The target is GTP cyclohydrolase 1 from Bacillus cereus.

Target sequence: MAKVNLEQIEHAVRLILEAIGDDPNREGVLDTPKRVAKMYAEVFSGMHEDPKEHLHKVFGEDHEELVLVKDIPFYSMCEHHLVPFYGVAHVAYIPQGGKVTGLSKLARTVDTIARRPQLQERITSTVANSIMEVLEPHGVMVVVEAEHMCMTMRGVKKPGAKTVTTAVRGVLENDAAARSEILSFIKTK

Starting binder: QIVAYVKLKKGDNIAEVKARRKKNGSYFLIVVFIFYDFDFDDDELDELDDLYRDAIKEVLKKLQ

Here is the predicted structure of the unmutated complex.
Amino acid sequence: MAKVNLEQIEHAVRLILEAIGDDPNREGVLDTPKRVAKMYAEVFSGMHEDPKEHLHKVFGEDHEELVLVKDIPFYSMCEHHLVPFYGVAHVAYIPQGGKVTGLSKLARTVDTIARRPQLQERITSTVANSIMEVLEPHGVMVVVEAEHMCMTMRGVKKPGAKTVTTAVRGVLENDAAARSEILSFIKTK
Amino acid sequence: QIVAYVKLKKGDNIAEVKARRKKNGSYFLIVVFIFYDFDFDDDELDELDDLYRDAIKEVLKKLQ
């Protein structure tokens, strides 16, 4: 199985330090290549994992009421510059066939999808598609809210700016009233 | 308005399971994560999920 190559990352980080004009042997950065390699192994731990594997554990719970799980935290790296973006995912679905998944399984699905070089819209659509494929619900709505460090520290430099993406599948595609109600509950606090 | 409420806690992980009445008389289950720790082992996370399943059952009983 493929995995993160720590030694290769260490070497690359040393080269980056040299390229930006730092001394990679100075005390302050002597361990930086190793620390970055360890961090990347964590941050990119989803690269070779199938996020759908988390969703196969279901409760067999016989209800079809809409479930909204909100404020699922995630952290990711923008594939354009490998700069962090982070925020929350909100997952709404209408279960059927007894396929209600665990709270930790939804959170792990989002986490696995986010732990790779990513785009916010791809996270949003991949979470929605994964839920539709495995849980086969009547419908899904996924809303992702995130702050992008490339916007806050580069270019625009607007701290606290948030980007929102939405993916909708199944019966919720044709139910604007339900989507509005979900959005209102997402904002409730 | 909220018509049923159950709070879950396992270590640092806290979740709330609520039911709210919709305009048409049906119900809406709302789950809010407060804290989530991905460093929990699989047994601890399965225990959290078992508590969540029990909370869903309790809330659904209150809706009947």
């Amino acid at each position: 199985m493929a995995k993160v190559n720590l030694e290769q990352i260490e070497h690359a980080v040393r080269l980056i330090l040299e390229a930006i004009g730092d001394d990679p042997n100075r005390e302050g950065v002597l361990d930086t290549p190793k620390r970055v390699a360890k961090m990347y192994a964590e941050v990119f731990s989803g690269m070779h994992e199938d996020p759908k594997e988390h969703l196969h554990k279901v409760f067999g719970e016989d209800h079809e009421e809409l479930v909204l799980v909100k404020d699922i935290p995630f952290y990711s790296m923008c594939e354009h510059h490998l700069v962090p973006f982070y925020g929350v995912a909100h997952v709404a679905y209408i279960p059927q066939g007894g396929k209600v998944t665990g709270l930790s399984k939804l959170a792990r699905t989002v986490d696995t999808i986010a732990r790779r070089p990513q785009l916010q819209e791809r996270i949003t659509s991949t979470v929605a598609n994964s839920i539709m494929e495995v849980l086969e619900p009547h419908g899904v709505m996924v809303v992702v809210e995130a702050e992008h460090m490339c916007m806050t520290m580069r270019g625009v430099k607007k701290p606290g700016a948030k980007t929102v993406t939405t993916a909708v599948r199944g019966v919720l595609e044709n139910d604007a009233a339900a989507r509005s109600e979900i959005l209102s509950f997402i904002k409730t606090k | 308005q909220i018509v049923a409420y159950v709070k879950l806690k396992k270590g640092d992980n806290i979740a709330e399971v609520k039911a709210r009445r919709k305009k048409n008389g049906s119900y809406f289950l709302i789950v809010v994560f407060i804290f989530y720790d991905f460093d929990f082992d699989d047994d601890e996370l399965d225990e959290l999920d078992d508590l969540y399943r029990d909370a869903i059952k309790e809330v659904l009983k209150k809706l009947q």

All structures and binding effects here are computed, not measured, and may be mistaken.

Q: Binder Phe33 touches target Val69, Ile72, Leu103 and Ala107 and pairs with Lys70's backbone, while binder Phe38 touches target Ala107 and Asp111. What do p.Phe33Met and p.Phe38Ile do together?

A: The design ranks higher, and both mutations are kept. Met33 touches target Lys70, and Ile38 finds no steady partner. The binder shifts, its Arg20 and Lys22 forming salt bridges to target Glu181 and Asp175. That repositioning may explain the gain, but neither mutation can be credited alone.

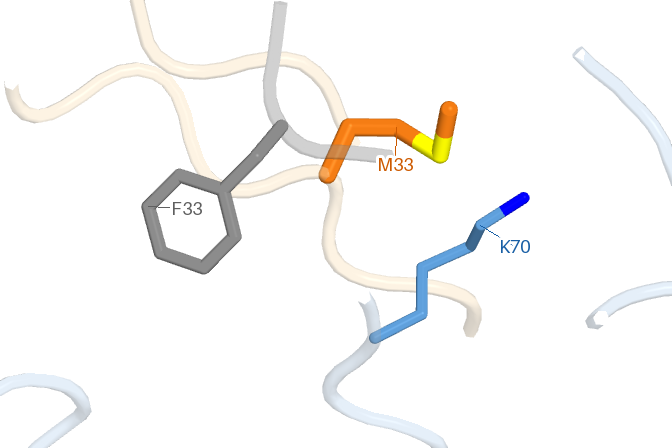
The p.Phe33Met site near target Lys70, with the old binder overlaid on the new pose, the old side chain gray, the new orange and target residues blue. Only one of the repeated predictions is pictured each time, with dashes for its possible hydrogen bonds; the description keeps to bonds found in a majority of the models.

Q: Arg53, on the binder's helix, lies against target Phe59 and forms a salt bridge with Glu61. How does p.Arg53Met fare?

A: It is expected to hurt and is dropped. Methionine touches both residues and target Val100, but the bridge disappears and the binder moves. Arginine's particular head group may suit this spot.

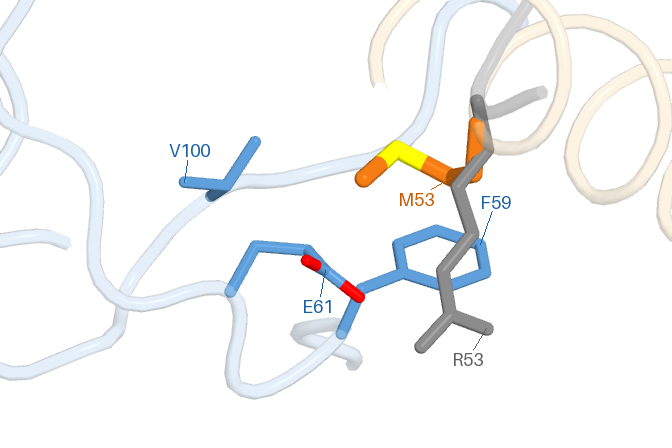
The p.Arg53Met site with target Phe59, Glu61 and Val100.

Q: In the binder's third strand, Leu29 touches target Leu66 and Phe185, while Val32 touches target Leu103 and makes backbone hydrogen bonds to Leu68 and Lys70. What follows from p.Leu29Ile with p.Val32Ile?

A: The result is a poorer predicted binder and is discarded. Ile29 pairs with the backbone of target Leu66 and Leu68, Ile32 touches target Lys70, and binder Arg20 and Lys22 lose their bridges. The strand seems to realign unfavorably, though either mutation could be responsible.

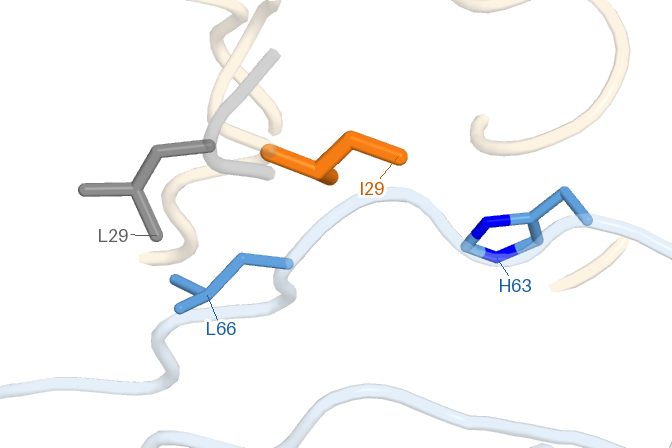
The p.Leu29Ile site near target His63 and Leu66, with the old binder overlaid on the new pose.

Q: Binder Arg53 still meets target Phe59 and Glu61. What about p.Arg53Lys, which conserves the charge?

A: It ranks lower, so arginine stays. Lysine keeps both contacts and the salt bridge, but the binder shifts and its Lys22 leaves target Asp175. Charge alone appears insufficient; arginine's reach or geometry may matter.

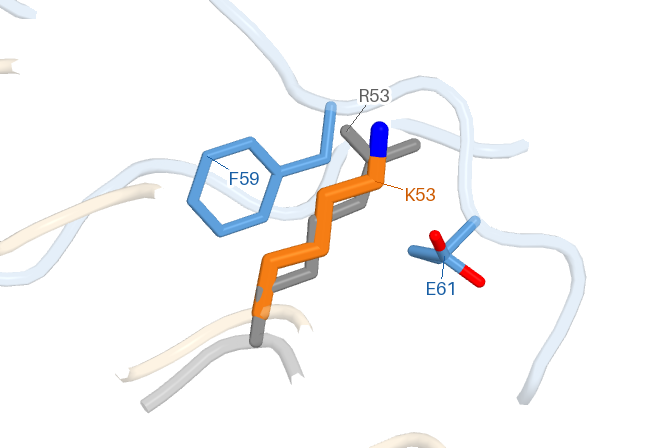
The p.Arg53Lys site with target Phe59 and Glu61.

Q: Binder Ile30, in the third strand, touches target Glu65 and Val67 and pairs with Leu66 and Leu68. What if p.Ile30Tyr accompanies p.Arg53Tyr, which replaces the arginine bridging to target Glu61?

A: The pair is predicted to be harmful and is left out. Tyr30 meets target Leu68 and Phe185, and Tyr53 meets target Phe59, Glu61 and Val100 without a salt bridge. Extra bulk in the strand, the loss of arginine, or both may be the cause.

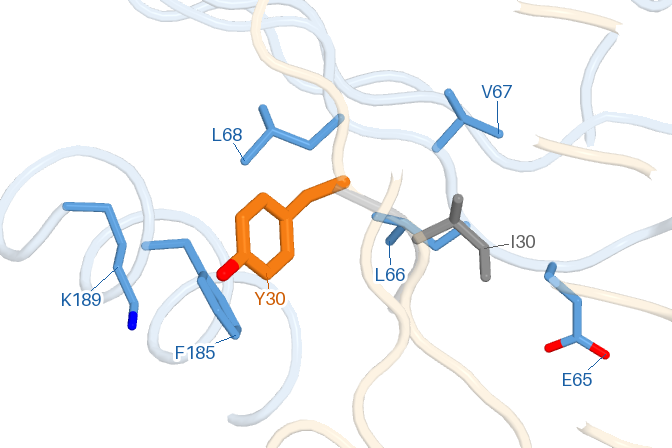
The p.Ile30Tyr site with target Glu65 to Leu68, Phe185 and Lys189.

Q: Binder Tyr27, early in that strand, rests against target Leu66. How does p.Tyr27His compare with the best design so far?

A: It ranks about level and is not adopted. His27 makes a backbone hydrogen bond to target Glu65. Contacts gained by binder Phe28 may offset those lost elsewhere.

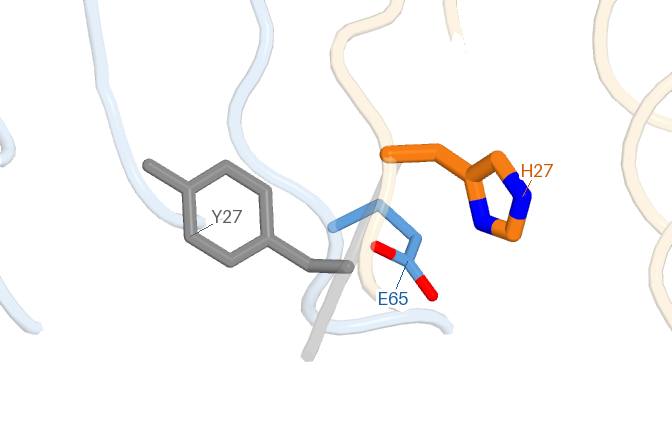
The p.Tyr27His site near target Glu65, with the old binder overlaid on the new pose.

Q: Binder Lys22, in the second strand, bridges to target Asp175 and touches Ala177 and Ala178. On the binder's helix, Asp49 hydrogen-bonds to target Ser104 and the Leu103 and Ser104 backbone, and bridges to Lys105. What do p.Lys22Met and p.Asp49Ile do?

A: They are predicted to be severely damaging and are rejected. The binder cannot be placed reliably, so its new contacts are unknown. Isoleucine cannot reproduce aspartate's polar network, a plausible cause, although this step does not isolate it.

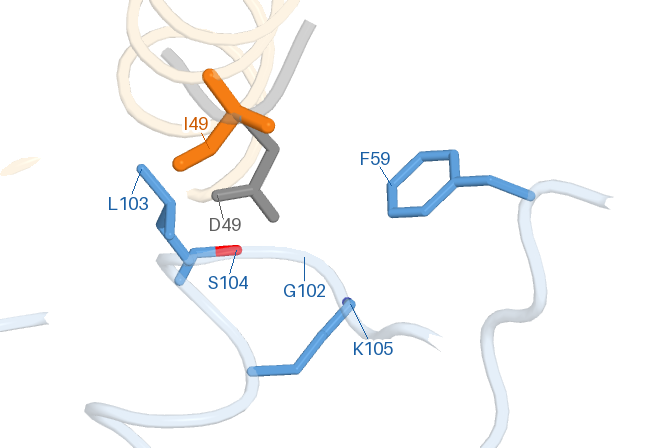
The p.Asp49Ile site with target Phe59 and Gly102 to Lys105.

Q: Binder Ile30 lies along target Glu65 to Leu68, and binder Asp49 engages target Gly102 to Lys105. How do p.Ile30Ala and p.Asp49Tyr fare?

A: The design ranks far lower and is discarded, again with no trustworthy placement. Both steps that remove Asp49 end this way, suggesting that its small, charged side chain is an anchor. Trimming Ile30 may also contribute.

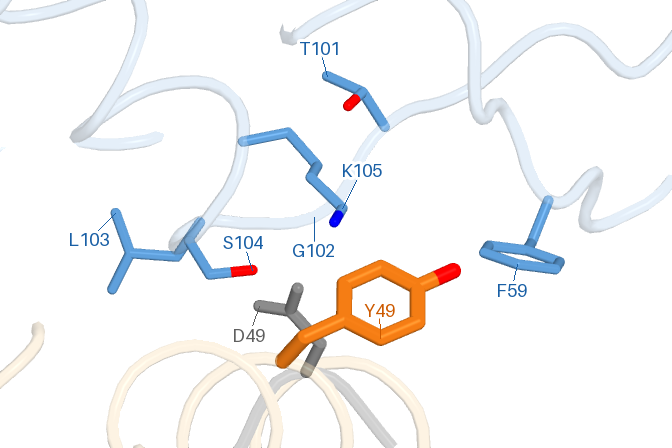
The p.Asp49Tyr site with target Phe59 and Thr101 to Lys105.

Q: Phe28, in the binder's third strand, touches target Glu65 and bonds to it through the backbone. Binder Leu45, on the helix, touches target Ser104. What comes of p.Phe28Leu with p.Leu45Asp?

A: This is a better predicted binder, and both mutations carry forward. In a shifted pose, Leu28 sits against target Leu66 and Phe185, while Asp45 keeps the Ser104 contact and bridges to target Arg108. Hydrophobic fit and charge pairing could each contribute.

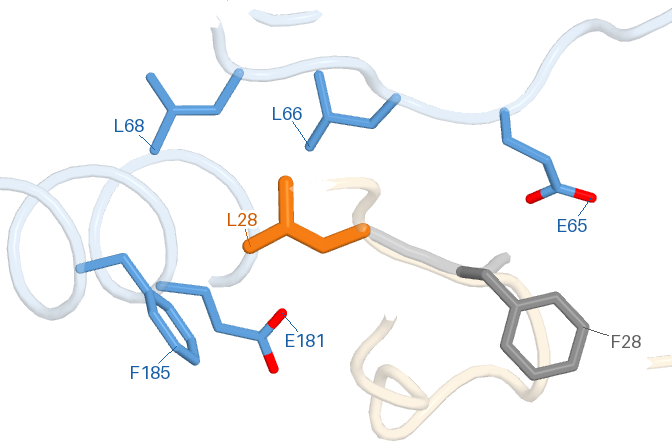
The p.Phe28Leu site with target Glu65, Leu66, Leu68, Glu181 and Phe185.

Q: Binder Tyr36, in the fourth strand, now touches target Ser104, Ala107 and Arg108. The binder's loop residue Ile38 touches target Arg108 and Asp111, and both binder residues hydrogen-bond to Arg108. What do p.Tyr36Lys and p.Ile38Pro bring?

A: They are expected to hurt greatly and are dropped. Lys36 puts a positive charge beside target Arg108, and Pro38 makes no lasting contact. Repulsion, lost hydrogen bonds and proline's constrained backbone are all possible causes.

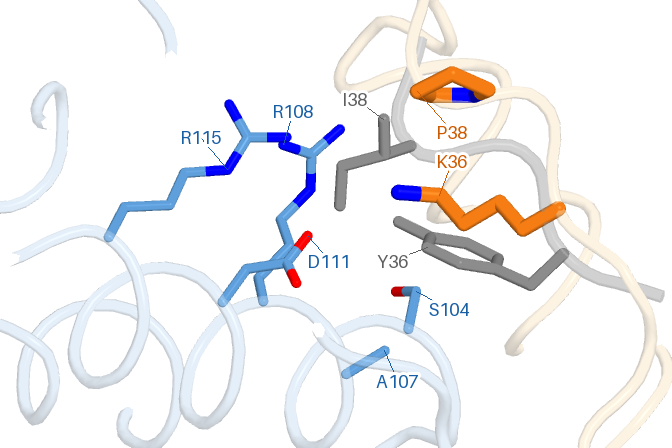
The p.Tyr36Lys and p.Ile38Pro sites with target Ser104, Ala107, Arg108, Asp111 and Arg115.

Q: Binder Leu28 contacts target Leu66 and Phe185. Where does p.Leu28Tyr rank?

A: Lower, so leucine remains. Tyrosine keeps both contacts and hydrogen-bonds to target Glu181, but binder Arg20 loses its bridge to that residue. The larger ring may disturb its neighbors.

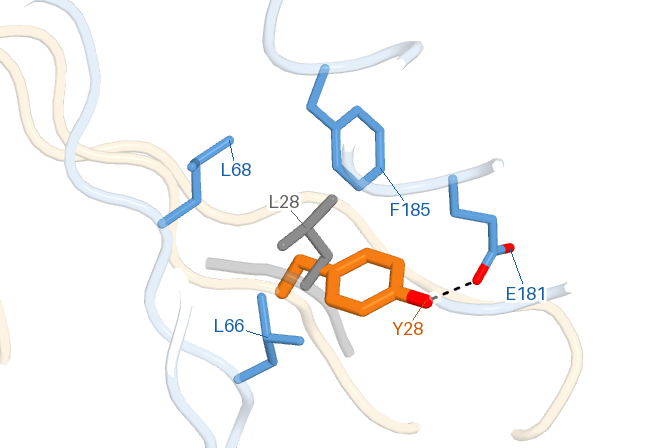
The p.Leu28Tyr site with target Leu66, Leu68, Glu181 and Phe185.

Q: Met33, in a binder loop, now pairs with target Lys70's backbone and touches Ile72 and Leu103. What does the reversion p.Met33Phe do?

A: It is predicted to be harmless but offers no clear gain, so methionine stays. Phenylalanine retains the backbone pairing and touches target Ile72, Pro73 and Ala107. Either hydrophobic side chain seems to fit in this setting.

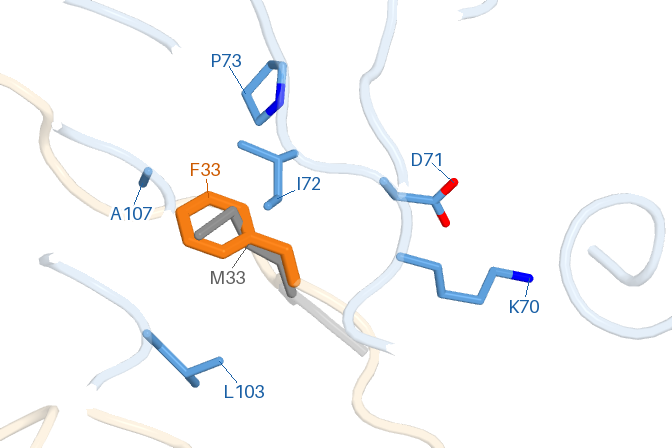
The p.Met33Phe site with target Lys70 to Pro73, Leu103 and Ala107.

Q: Binder Lys22 now only grazes target Leu66 and Glu181, while binder Met33 meets target Lys70, Ile72 and Leu103. What if p.Lys22Arg joins p.Met33Phe?

A: The combination is predicted to be damaging and is set aside. Arg22 bridges to target Glu181, binder Arg20 loses that bridge, and Phe33 spreads over target Val69, Asp71, Ile72, Leu103 and Ala107. The arginines may compete in this pose, but that need not hold for either mutation alone.

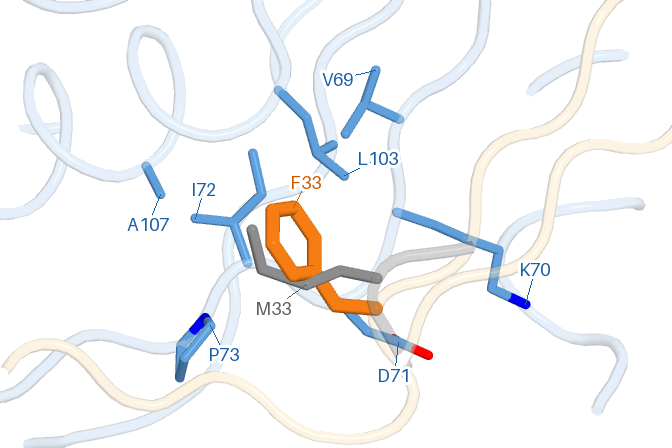
The p.Met33Phe site with target Val69 to Pro73, Leu103 and Ala107.

Q: With binder Lys22 again just brushing target Leu66 and Glu181, what does p.Lys22Arg do alone?

A: It is expected to help and is kept. Arg22 lies against both residues and bridges to target Asp175, which probably explains the gain. Since the same mutation ranks lower alongside Phe33, its effect appears to depend on context.

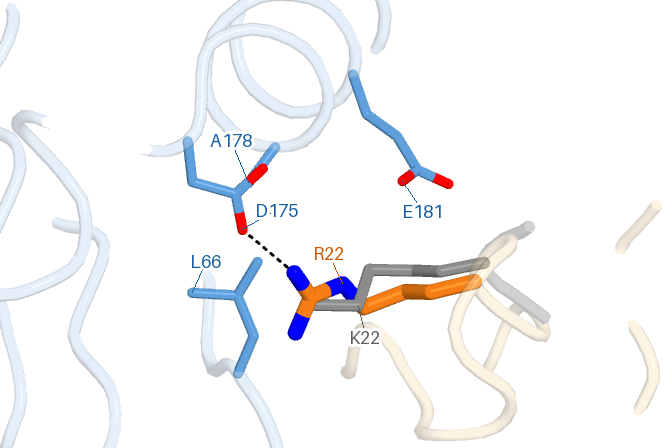
The p.Lys22Arg site with target Leu66, Asp175, Ala178 and Glu181.

Q: Binder Val32, in the third strand, now touches target Asp71. How does p.Val32Ile fare?

A: It is predicted to be tolerated, ranking about the same, and valine is retained. Isoleucine touches target Lys70 instead, so the extra carbon seems merely to exchange one contact for another.

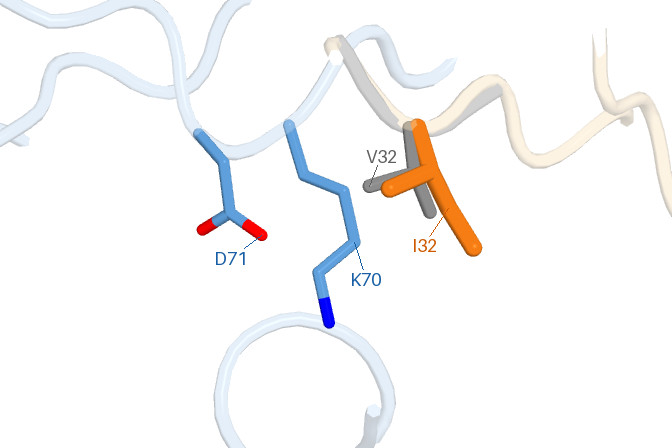
The p.Val32Ile site with target Lys70 and Asp71.

The best design overall ranks far higher than the start and carries p.Lys22Arg, p.Phe28Leu, p.Phe33Met, p.Phe38Ile and p.Leu45Asp.

Final binder: QIVAYVKLKKGDNIAEVKARRRKNGSYLLIVVMIFYDIDFDDDEDDELDDLYRDAIKEVLKKLQ

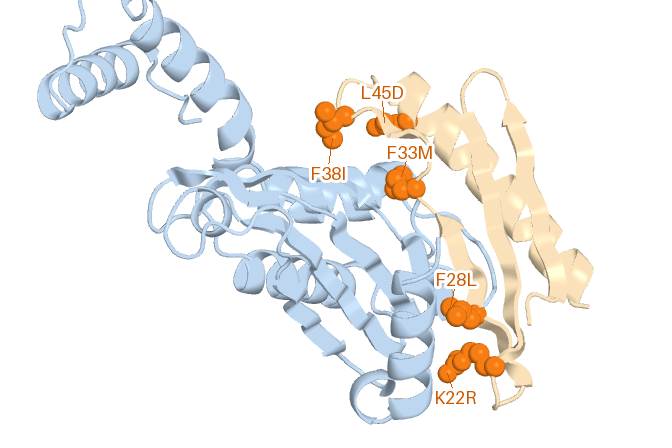
The final complex, with the target pale blue, the binder pale orange and the mutated side chains as orange spheres.

The predictions favor a binder whose residues 27 to 33 pair with the target's backbone from Leu66 to Lys70, with leucine at binder position 28 against target Leu66 and Phe185, and methionine at 33 against target Ile72 and Leu103. On the binder's helix, they favor Asp49 for target Leu103 to Lys105, Asp45 for target Arg108, and Arg53 for target Phe59 and Glu61. Binder Tyr36 and Ile38 add packing and hydrogen bonds around target Arg108, and binder Arg22 reaches target Asp175.

They disfavor tyrosine at binder position 28, replacing Arg53 even with lysine, and combining Phe33 with Arg22. The largest predicted losses, all from paired mutations, warn against a bulky uncharged residue at 49 and against lysine at 36 together with proline at 38.